# A minibinder for an FkbM family methyltransferase

The target, an FkbM family methyltransferase from Bacteroidaceae: MEKIEKCYRVLTMEQDLRSPHHYLDSIEEVKGKTFVDVGSAEGFTSLEVIEKASHIYLFEQDTLWIEALNATFEPWKDKVSIIPKYVSNNNSEQEITLDTFFQDKDKKQLFIKMDIEGAERYALQGSKNLFENCNLQFAICTYHGNDNIVVPNILREYGCKFTEQFGFFRHQLRSVVARGSSKSL

The starting minibinder, 68 residues long: MSEFKKRRLRRKARRVRKIVKEEQKKLDSSSDSEEASRIKKLLKAYQRLLKFYLYIMKKNNIDIDEED

Structure prediction before any mutation:
């Protein structure tokens, strides 16, 4: 009879198979820090941390999302900045690197979330100075394309310390989020 | 919409629904006007977000309570 083994598998799966697509274990992780939401979409994660973060930068290019974000965060407009640019490895009218963005800003304690559907590698390429020389923590999506290989390799090149959250997709164990800190931290 | 995106959306909506309930409870038991004002502000934002999730889920035939 497989009832006992089935119960054991369910218990161990619940312990080992938490949702792999989470960016924070606790909102306390961003207390007093500048939260950087790259690819914020509807802004759920930024809203979760709104009372803990000292400042929030939301990067979103889609005008529909920007309209929704402005409405949601209006009560906190003094500590929330919505940036209508695509974070990448290039600076143009529509794109910006995080290295350029933070040149004239407080970057003492950053928490950077990236979820931009396969463009994380380009955002990371544009963040080399921040990741190598500033105190920061990060949670970066690795689910899209070959980001499960490319993103960790960039993070290793930058000297970061990180772990990966894995999930099962189409019968494969796959990296979904890389979480860690810069070497300066 | 992919099954991955559907599961992710369902989990977000459930979390927001729980947060709305929890903040409403705090508001109902609050006797401090500053604390009540803080909770009302946060509650409004989460209620707007929940409305948005429910709208998207309805358009995509996603049941918020369906097992993942």

The site centered on a hydrophobic patch formed by the target's Phe44, Leu47 and Trp76, with Trp65, Ala71 and Pro75 nearby. The acidic target residues Glu42, Glu48 and Glu51 bordered it. The binder laid its second helix across this patch, from Arg38 to Tyr53, while its first helix met the target's Phe44, Glu42 and Glu48 and reached out to His21, Asp115 and Tyr143.

All structures and all gains or losses in binding described here were computed, and none was checked by measurement. At each step a change was made to the working design, meaning the best design up to that point, and was judged against it.

## Along the second helix

Step 1 was R38Q. In this variant, the predicted bond with the target was weaker than in the working design. The binder's Arg38 had rested against the target's Glu51 and formed a salt bridge with it, whereas Gln38 made no lasting contact. Glutamine is shorter than arginine and carries no charge, so the loss of the ion pair was the likely cause. Arg38 was retained.

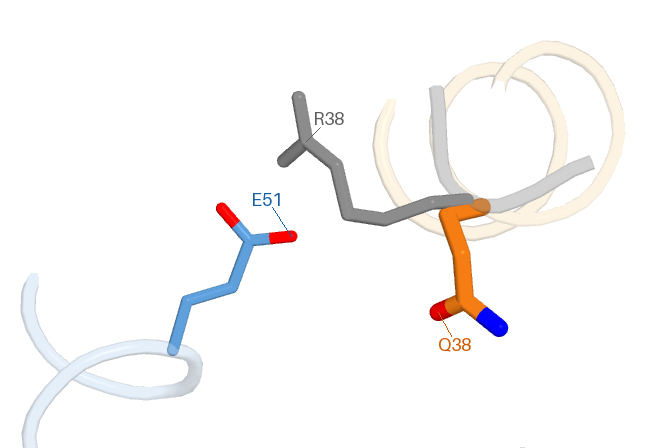
R38Q beside the target's Glu51, with the old side chain in gray, the new one in orange and the target residue in blue. These views use one predicted model apiece and draw its polar contacts as dashes; the discussion ignores those that don't recur across predictions.

Step 2 introduced L42A, under which the modelled interface became much weaker. The binder's Leu42 had nestled against the target's Glu51 and Trp76, but Ala42 only grazed Trp76. The binder moved, and its Arg38 lost the salt bridge to Glu51. The leucine therefore seemed both to supply hydrophobic packing and to hold the helix where a neighboring ion pair could form. It stayed in place.

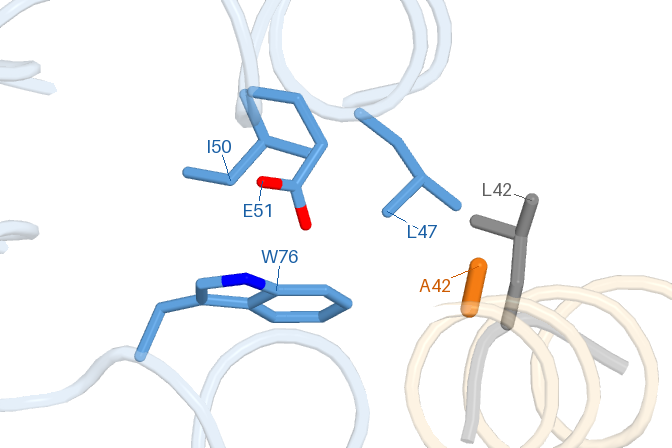
L42A with the target's Leu47, Ile50, Glu51 and Trp76.

In step 3, Y53W was predicted to leave a poorer binder than the working design. The binder's Tyr53 had lain against the target's Glu42 and hydrogen-bonded to it. Trp53 still touched Glu42 and also reached the target's Trp65, but the hydrogen bond was gone. A tyrosine hydroxyl is a good donor to a carboxylate, and the added aromatic contact apparently did not make up for it. The change was discarded.

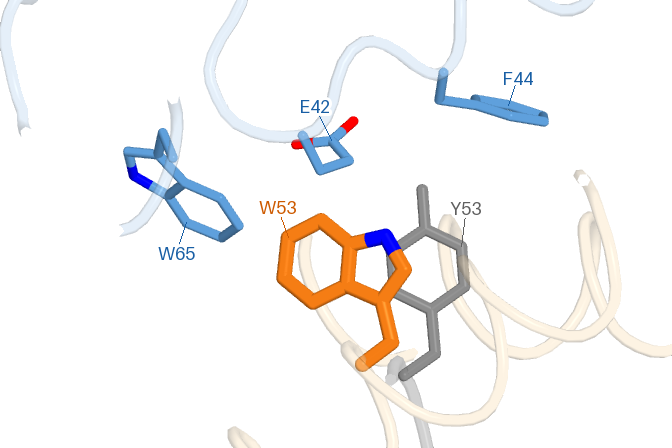
Y53W with the target's Glu42, Phe44 and Trp65.

When introduced in step 4, A45F severely impaired predicted binding. The binder's Ala45 had set its methyl group against the target's Leu47 and Trp76; with phenylalanine there, the binder could not be placed reliably on the target. No new contacts could thus be interpreted, but the helix probably passed too close to the target at this point to admit a ring. The working design was left as it was.

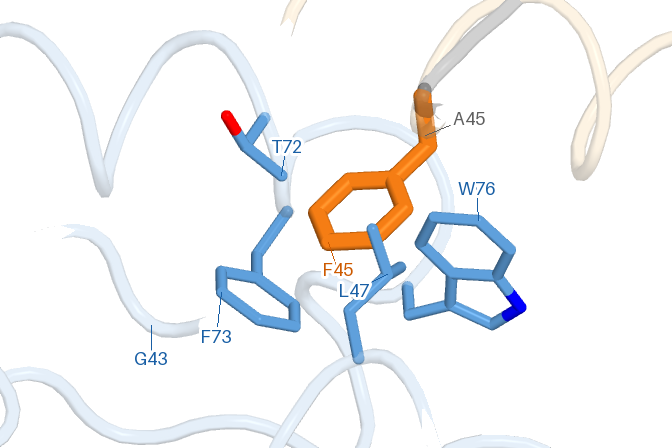
A45F laid onto the earlier design's pose, with the target's Gly43, Leu47, Thr72, Phe73 and Trp76.

## The first helix near Asp115

Step 5 was R8K, and the variant's computed bond with the target was about as strong as before. The binder's Arg8 had touched the target's His21 and formed a salt bridge with Asp115, and Lys8 did both as well. Either long, positively charged side chain appeared able to serve here. With no clear gain, the change was not carried forward.

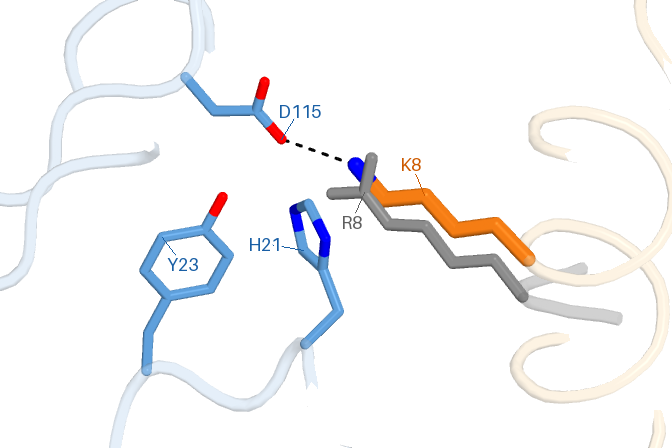
R8K with the target's His21, Tyr23 and Asp115.

## Around the target's Leu47 and Trp76

Under Y46K, in step 6, the predicted interface became far weaker. Tyr46, on the binder's second helix, had leaned on the target's Leu47. Lys46 also touched Leu47, but the binder shifted, bringing its Ile56 against the target's Trp65. The contacts alone did not explain so large a loss. Plausibly, a thin, flexible chain ending in a charge covered this hydrophobic surface less well than a ring did. The lysine was rejected.

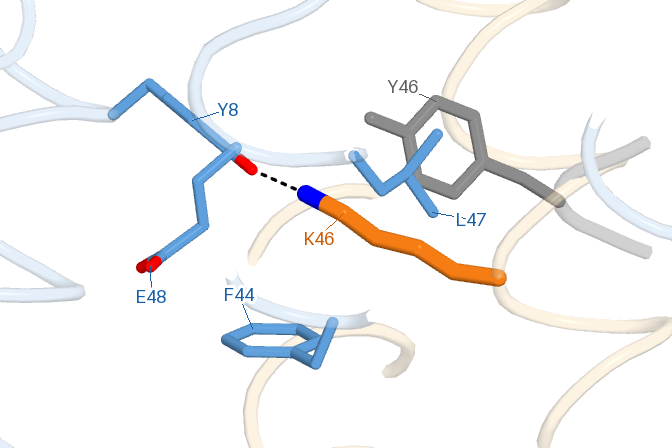
Y46K with the target's Tyr8, Phe44, Leu47 and Glu48.

In step 7, K41Y was predicted to leave the binder about as good as the working design. Lys41, on the binder's second helix, had lain along the target's Pro75 and Trp76, and Tyr41 met the same residues despite a shift in the binder's position. The hydrocarbon part of lysine and the ring of tyrosine seemed to offer comparable packing here. Lys41 remained.

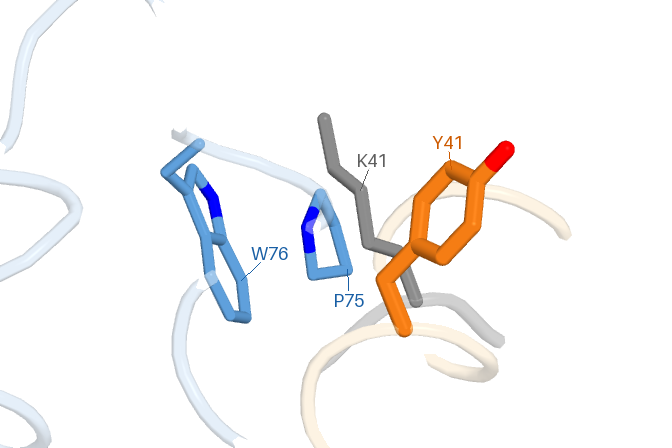
K41Y with the target's Pro75 and Trp76.

Introduced in step 8, Y46W improved predicted binding to the target. Where the binder's Tyr46 had contacted only the target's Leu47, Trp46 spread across Phe44, Leu47 and Glu48. Together with the lysine result, this suggested that the position rewarded a broad, largely nonpolar surface, of which an indole offers more than a phenol. The Y46W variant became the working design.

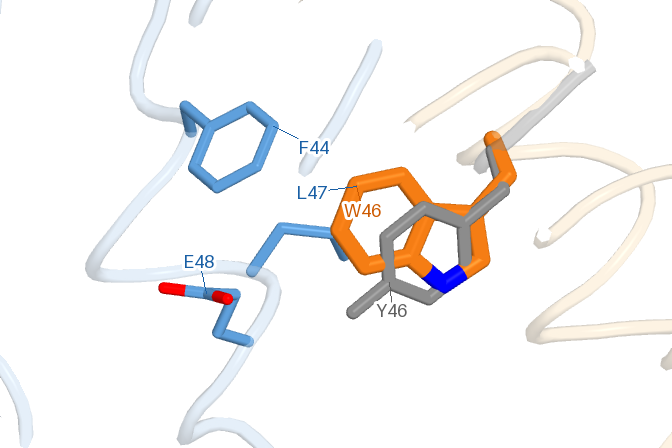
Y46W with the target's Phe44, Leu47 and Glu48.

Step 9 was A45K. In this variant the bond with the target was predicted to be far weaker than in the new working design. The binder's Ala45 had fitted against the target's Leu47 and Trp76, while Lys45 yielded no trustworthy arrangement of the complex. As with phenylalanine, crowding was the probable reason, perhaps compounded by the cost of burying a charge. The change was dropped.

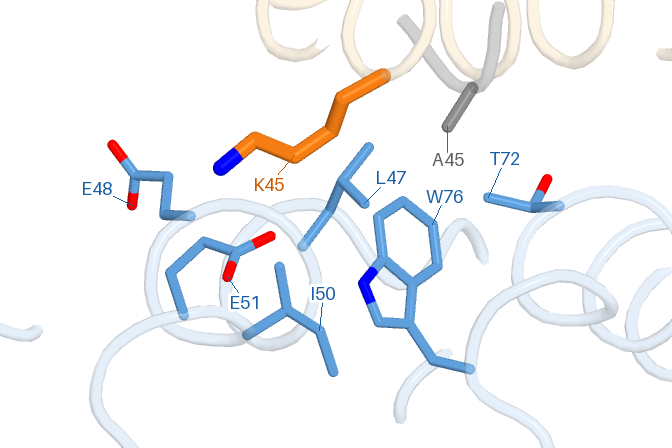
A45K with target residues including Leu47, Glu51, Thr72 and Trp76.

Under A45G, in step 10, the modelled interface became stronger. The binder's Gly45 only brushed the target's Leu47, Thr72 and Trp76, giving up the firmer contact that alanine had made with Leu47 and Trp76. The binder, however, settled differently. Its Lys41 gained a hydrogen bond to the backbone of the target's Pro75, its Lys44 came against that proline, and its Arg48 reached the target's Thr72. On the first helix, Phe4 left the target's Tyr143, and Arg8 lost its salt bridge to the target's Asp115.

Glycine usually costs a helix some stability, but removing the methyl group may have let this helix sit more snugly, a reading consistent with the losses seen for both large side chains. The change was kept, and the working design now carried A45G/Y46W.

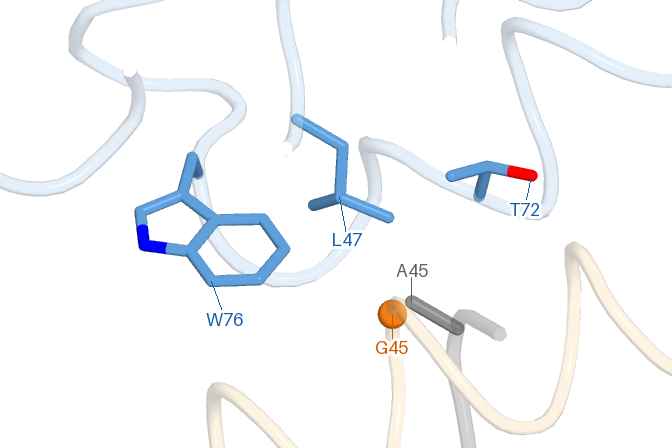
A45G with the target's Leu47, Thr72 and Trp76.

## The margins of the interface

In step 11, E34K was predicted to leave the binder essentially unchanged in strength. Position 34 lay on the binder's second helix, about a turn before Arg38, and neither glutamate nor lysine made a persistent contact with the target. The binder shifted, but the reversed charge presumably lay too far from any partner to matter. Glu34 was retained.

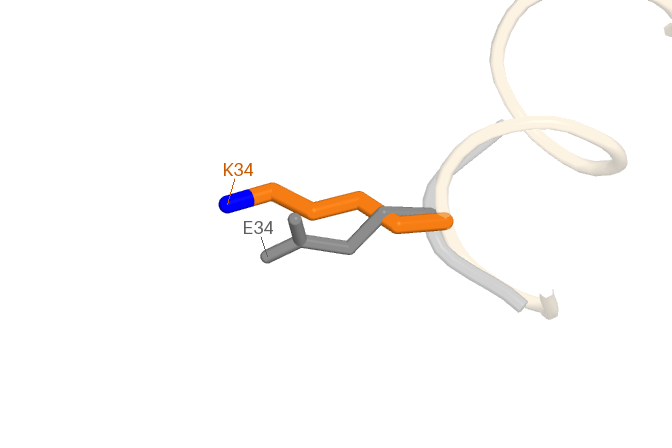
E34K, with no target residue close enough to be drawn.

When introduced in step 12, R15Y had no clear effect on computed binding. Arg15, on the binder's first helix, had rested on the target's Phe44 and formed a salt bridge with Glu48. Tyr15 kept the Phe44 contact in a shifted complex but lost the bridge. Aromatic packing may have compensated, or this ion pair may have contributed less than that of Arg38. The change was not adopted.

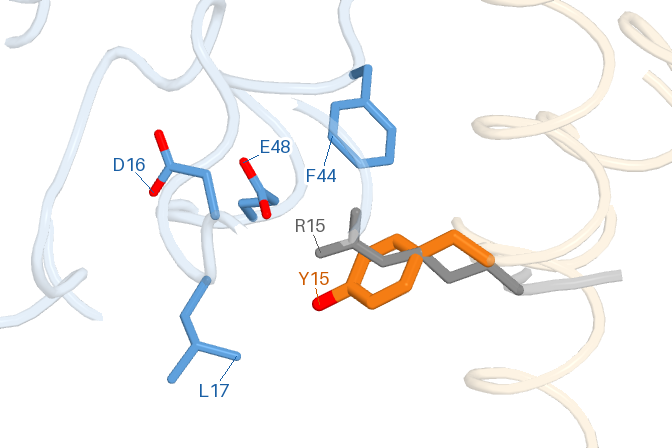
R15Y with the target's Asp16, Leu17, Phe44 and Glu48.

## The C-terminal turns of the second helix

Step 13 was M57L, a variant whose predicted bond with the target roughly matched that of the working design. Neither Met57 nor Leu57 of the binder engaged the target consistently, although the binder's placement changed. An exchange of similar hydrophobic residues outside the contact surface would be expected to do little, and Met57 stayed.

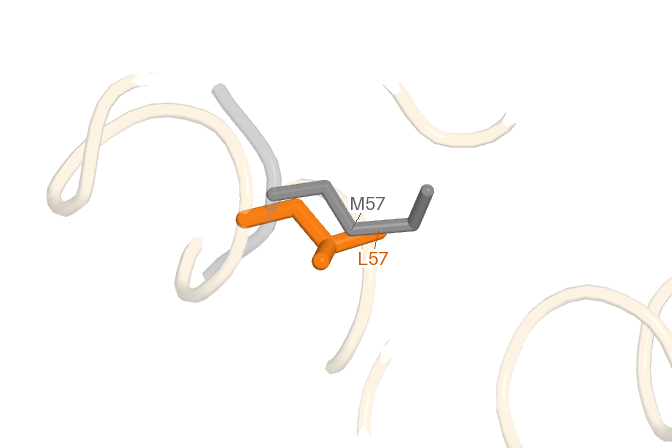
M57L, with no target residue near enough to be shown.

Under I56Y, in step 14, the modelled interface became neither clearly stronger nor weaker. The binder's Ile56 had sat against the target's Tyr8 and Leu11, whereas Tyr56 met Leu64 and Trp65. The binder moved, and its Arg8 regained the salt bridge to the target's Asp115. One set of contacts appeared to have been traded for another of similar worth, and the change was set aside.

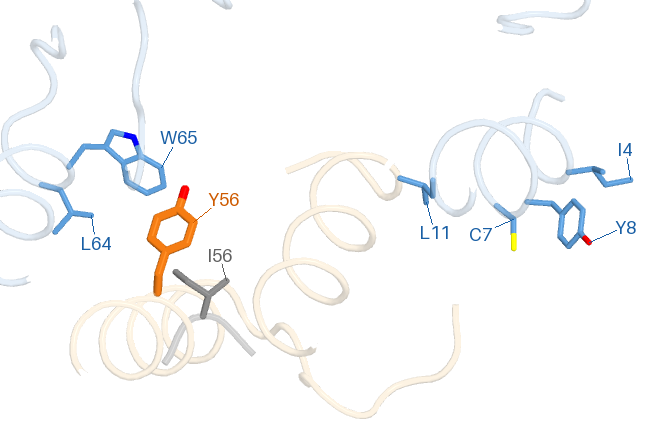
I56Y with target residues including Tyr8, Leu11, Leu64 and Trp65.

In step 15, I56M was predicted to leave the binder on a par with the working design. In another shifted complex, the binder's Met56 touched the target's Leu64 instead of Tyr8 and Leu11. Branched, aromatic and flexible side chains had now fared alike, which suggested a loose fit with little preference for shape. Ile56 was retained.

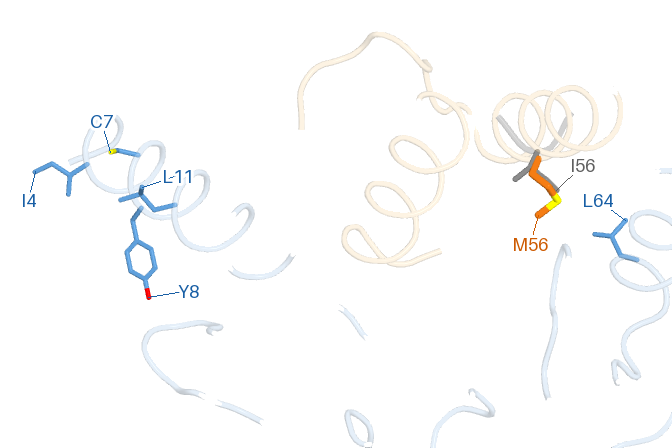
I56M with the target's Ile4, Cys7, Tyr8, Leu11 and Leu64.

Introduced in step 16, K59W made no appreciable difference to predicted binding. The binder's Lys59 had touched the target's Ile4, while Trp59 found no stable partner on the target. The lost contact was probably minor, and the large ring gained no packing in its place. The change was not kept.

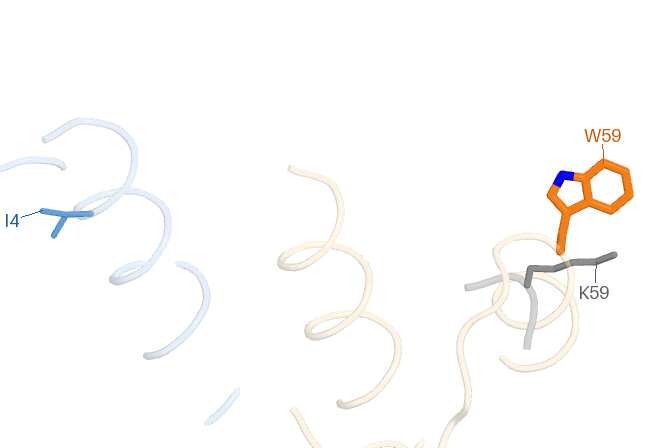
K59W with the target's Ile4.

## The interface as a whole

The best design overall carried A45G/Y46W and was predicted to bind far better than the starting design, with a confidently modelled interface.

Its sequence: MSEFKKRRLRRKARRVRKIVKEEQKKLDSSSDSEEASRIKKLLKGWQRLLKFYLYIMKKNNIDIDEED

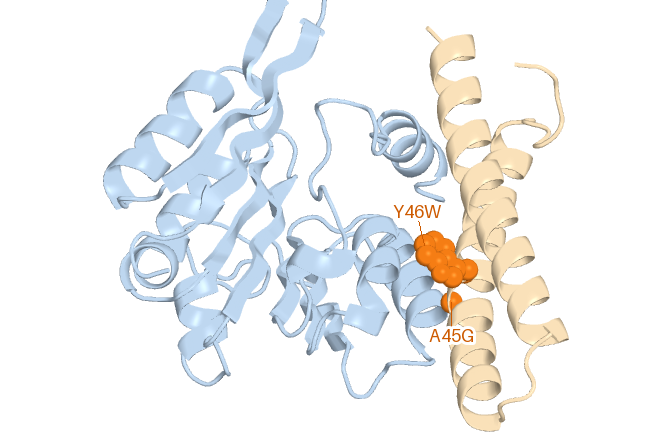
The whole final complex, with the target in pale blue, the binder in pale orange and the changed residues of A45G/Y46W as orange spheres.

The predictions favored a binder whose second helix lay close against the target's Phe44, Leu47 and Trp76. On the binder, this called for the smallest residue at position 45, with glycine preferred to alanine, a broad aromatic side chain at 46, with tryptophan preferred to tyrosine, and the hydrophobic bulk of leucine at 42. The binder's Leu49 and Phe52 extended this packing, and its Lys12 and Arg48 paired with target glutamates, although none of these was varied.

At the acidic border, the predictions favored the binder's Arg38 for its salt bridge to the target's Glu51, and its Tyr53 for the hydrogen bond to the target's Glu42. Binder positions 8, 15, 34, 41, 56, 57 and 59 tolerated the changes tried without clear benefit. The changes to avoid, as judged by predicted binding, were above all a large side chain at 45, lysine in place of the ring at 46 and truncation of Leu42, followed by those that removed the polar bonds at 38 and 53.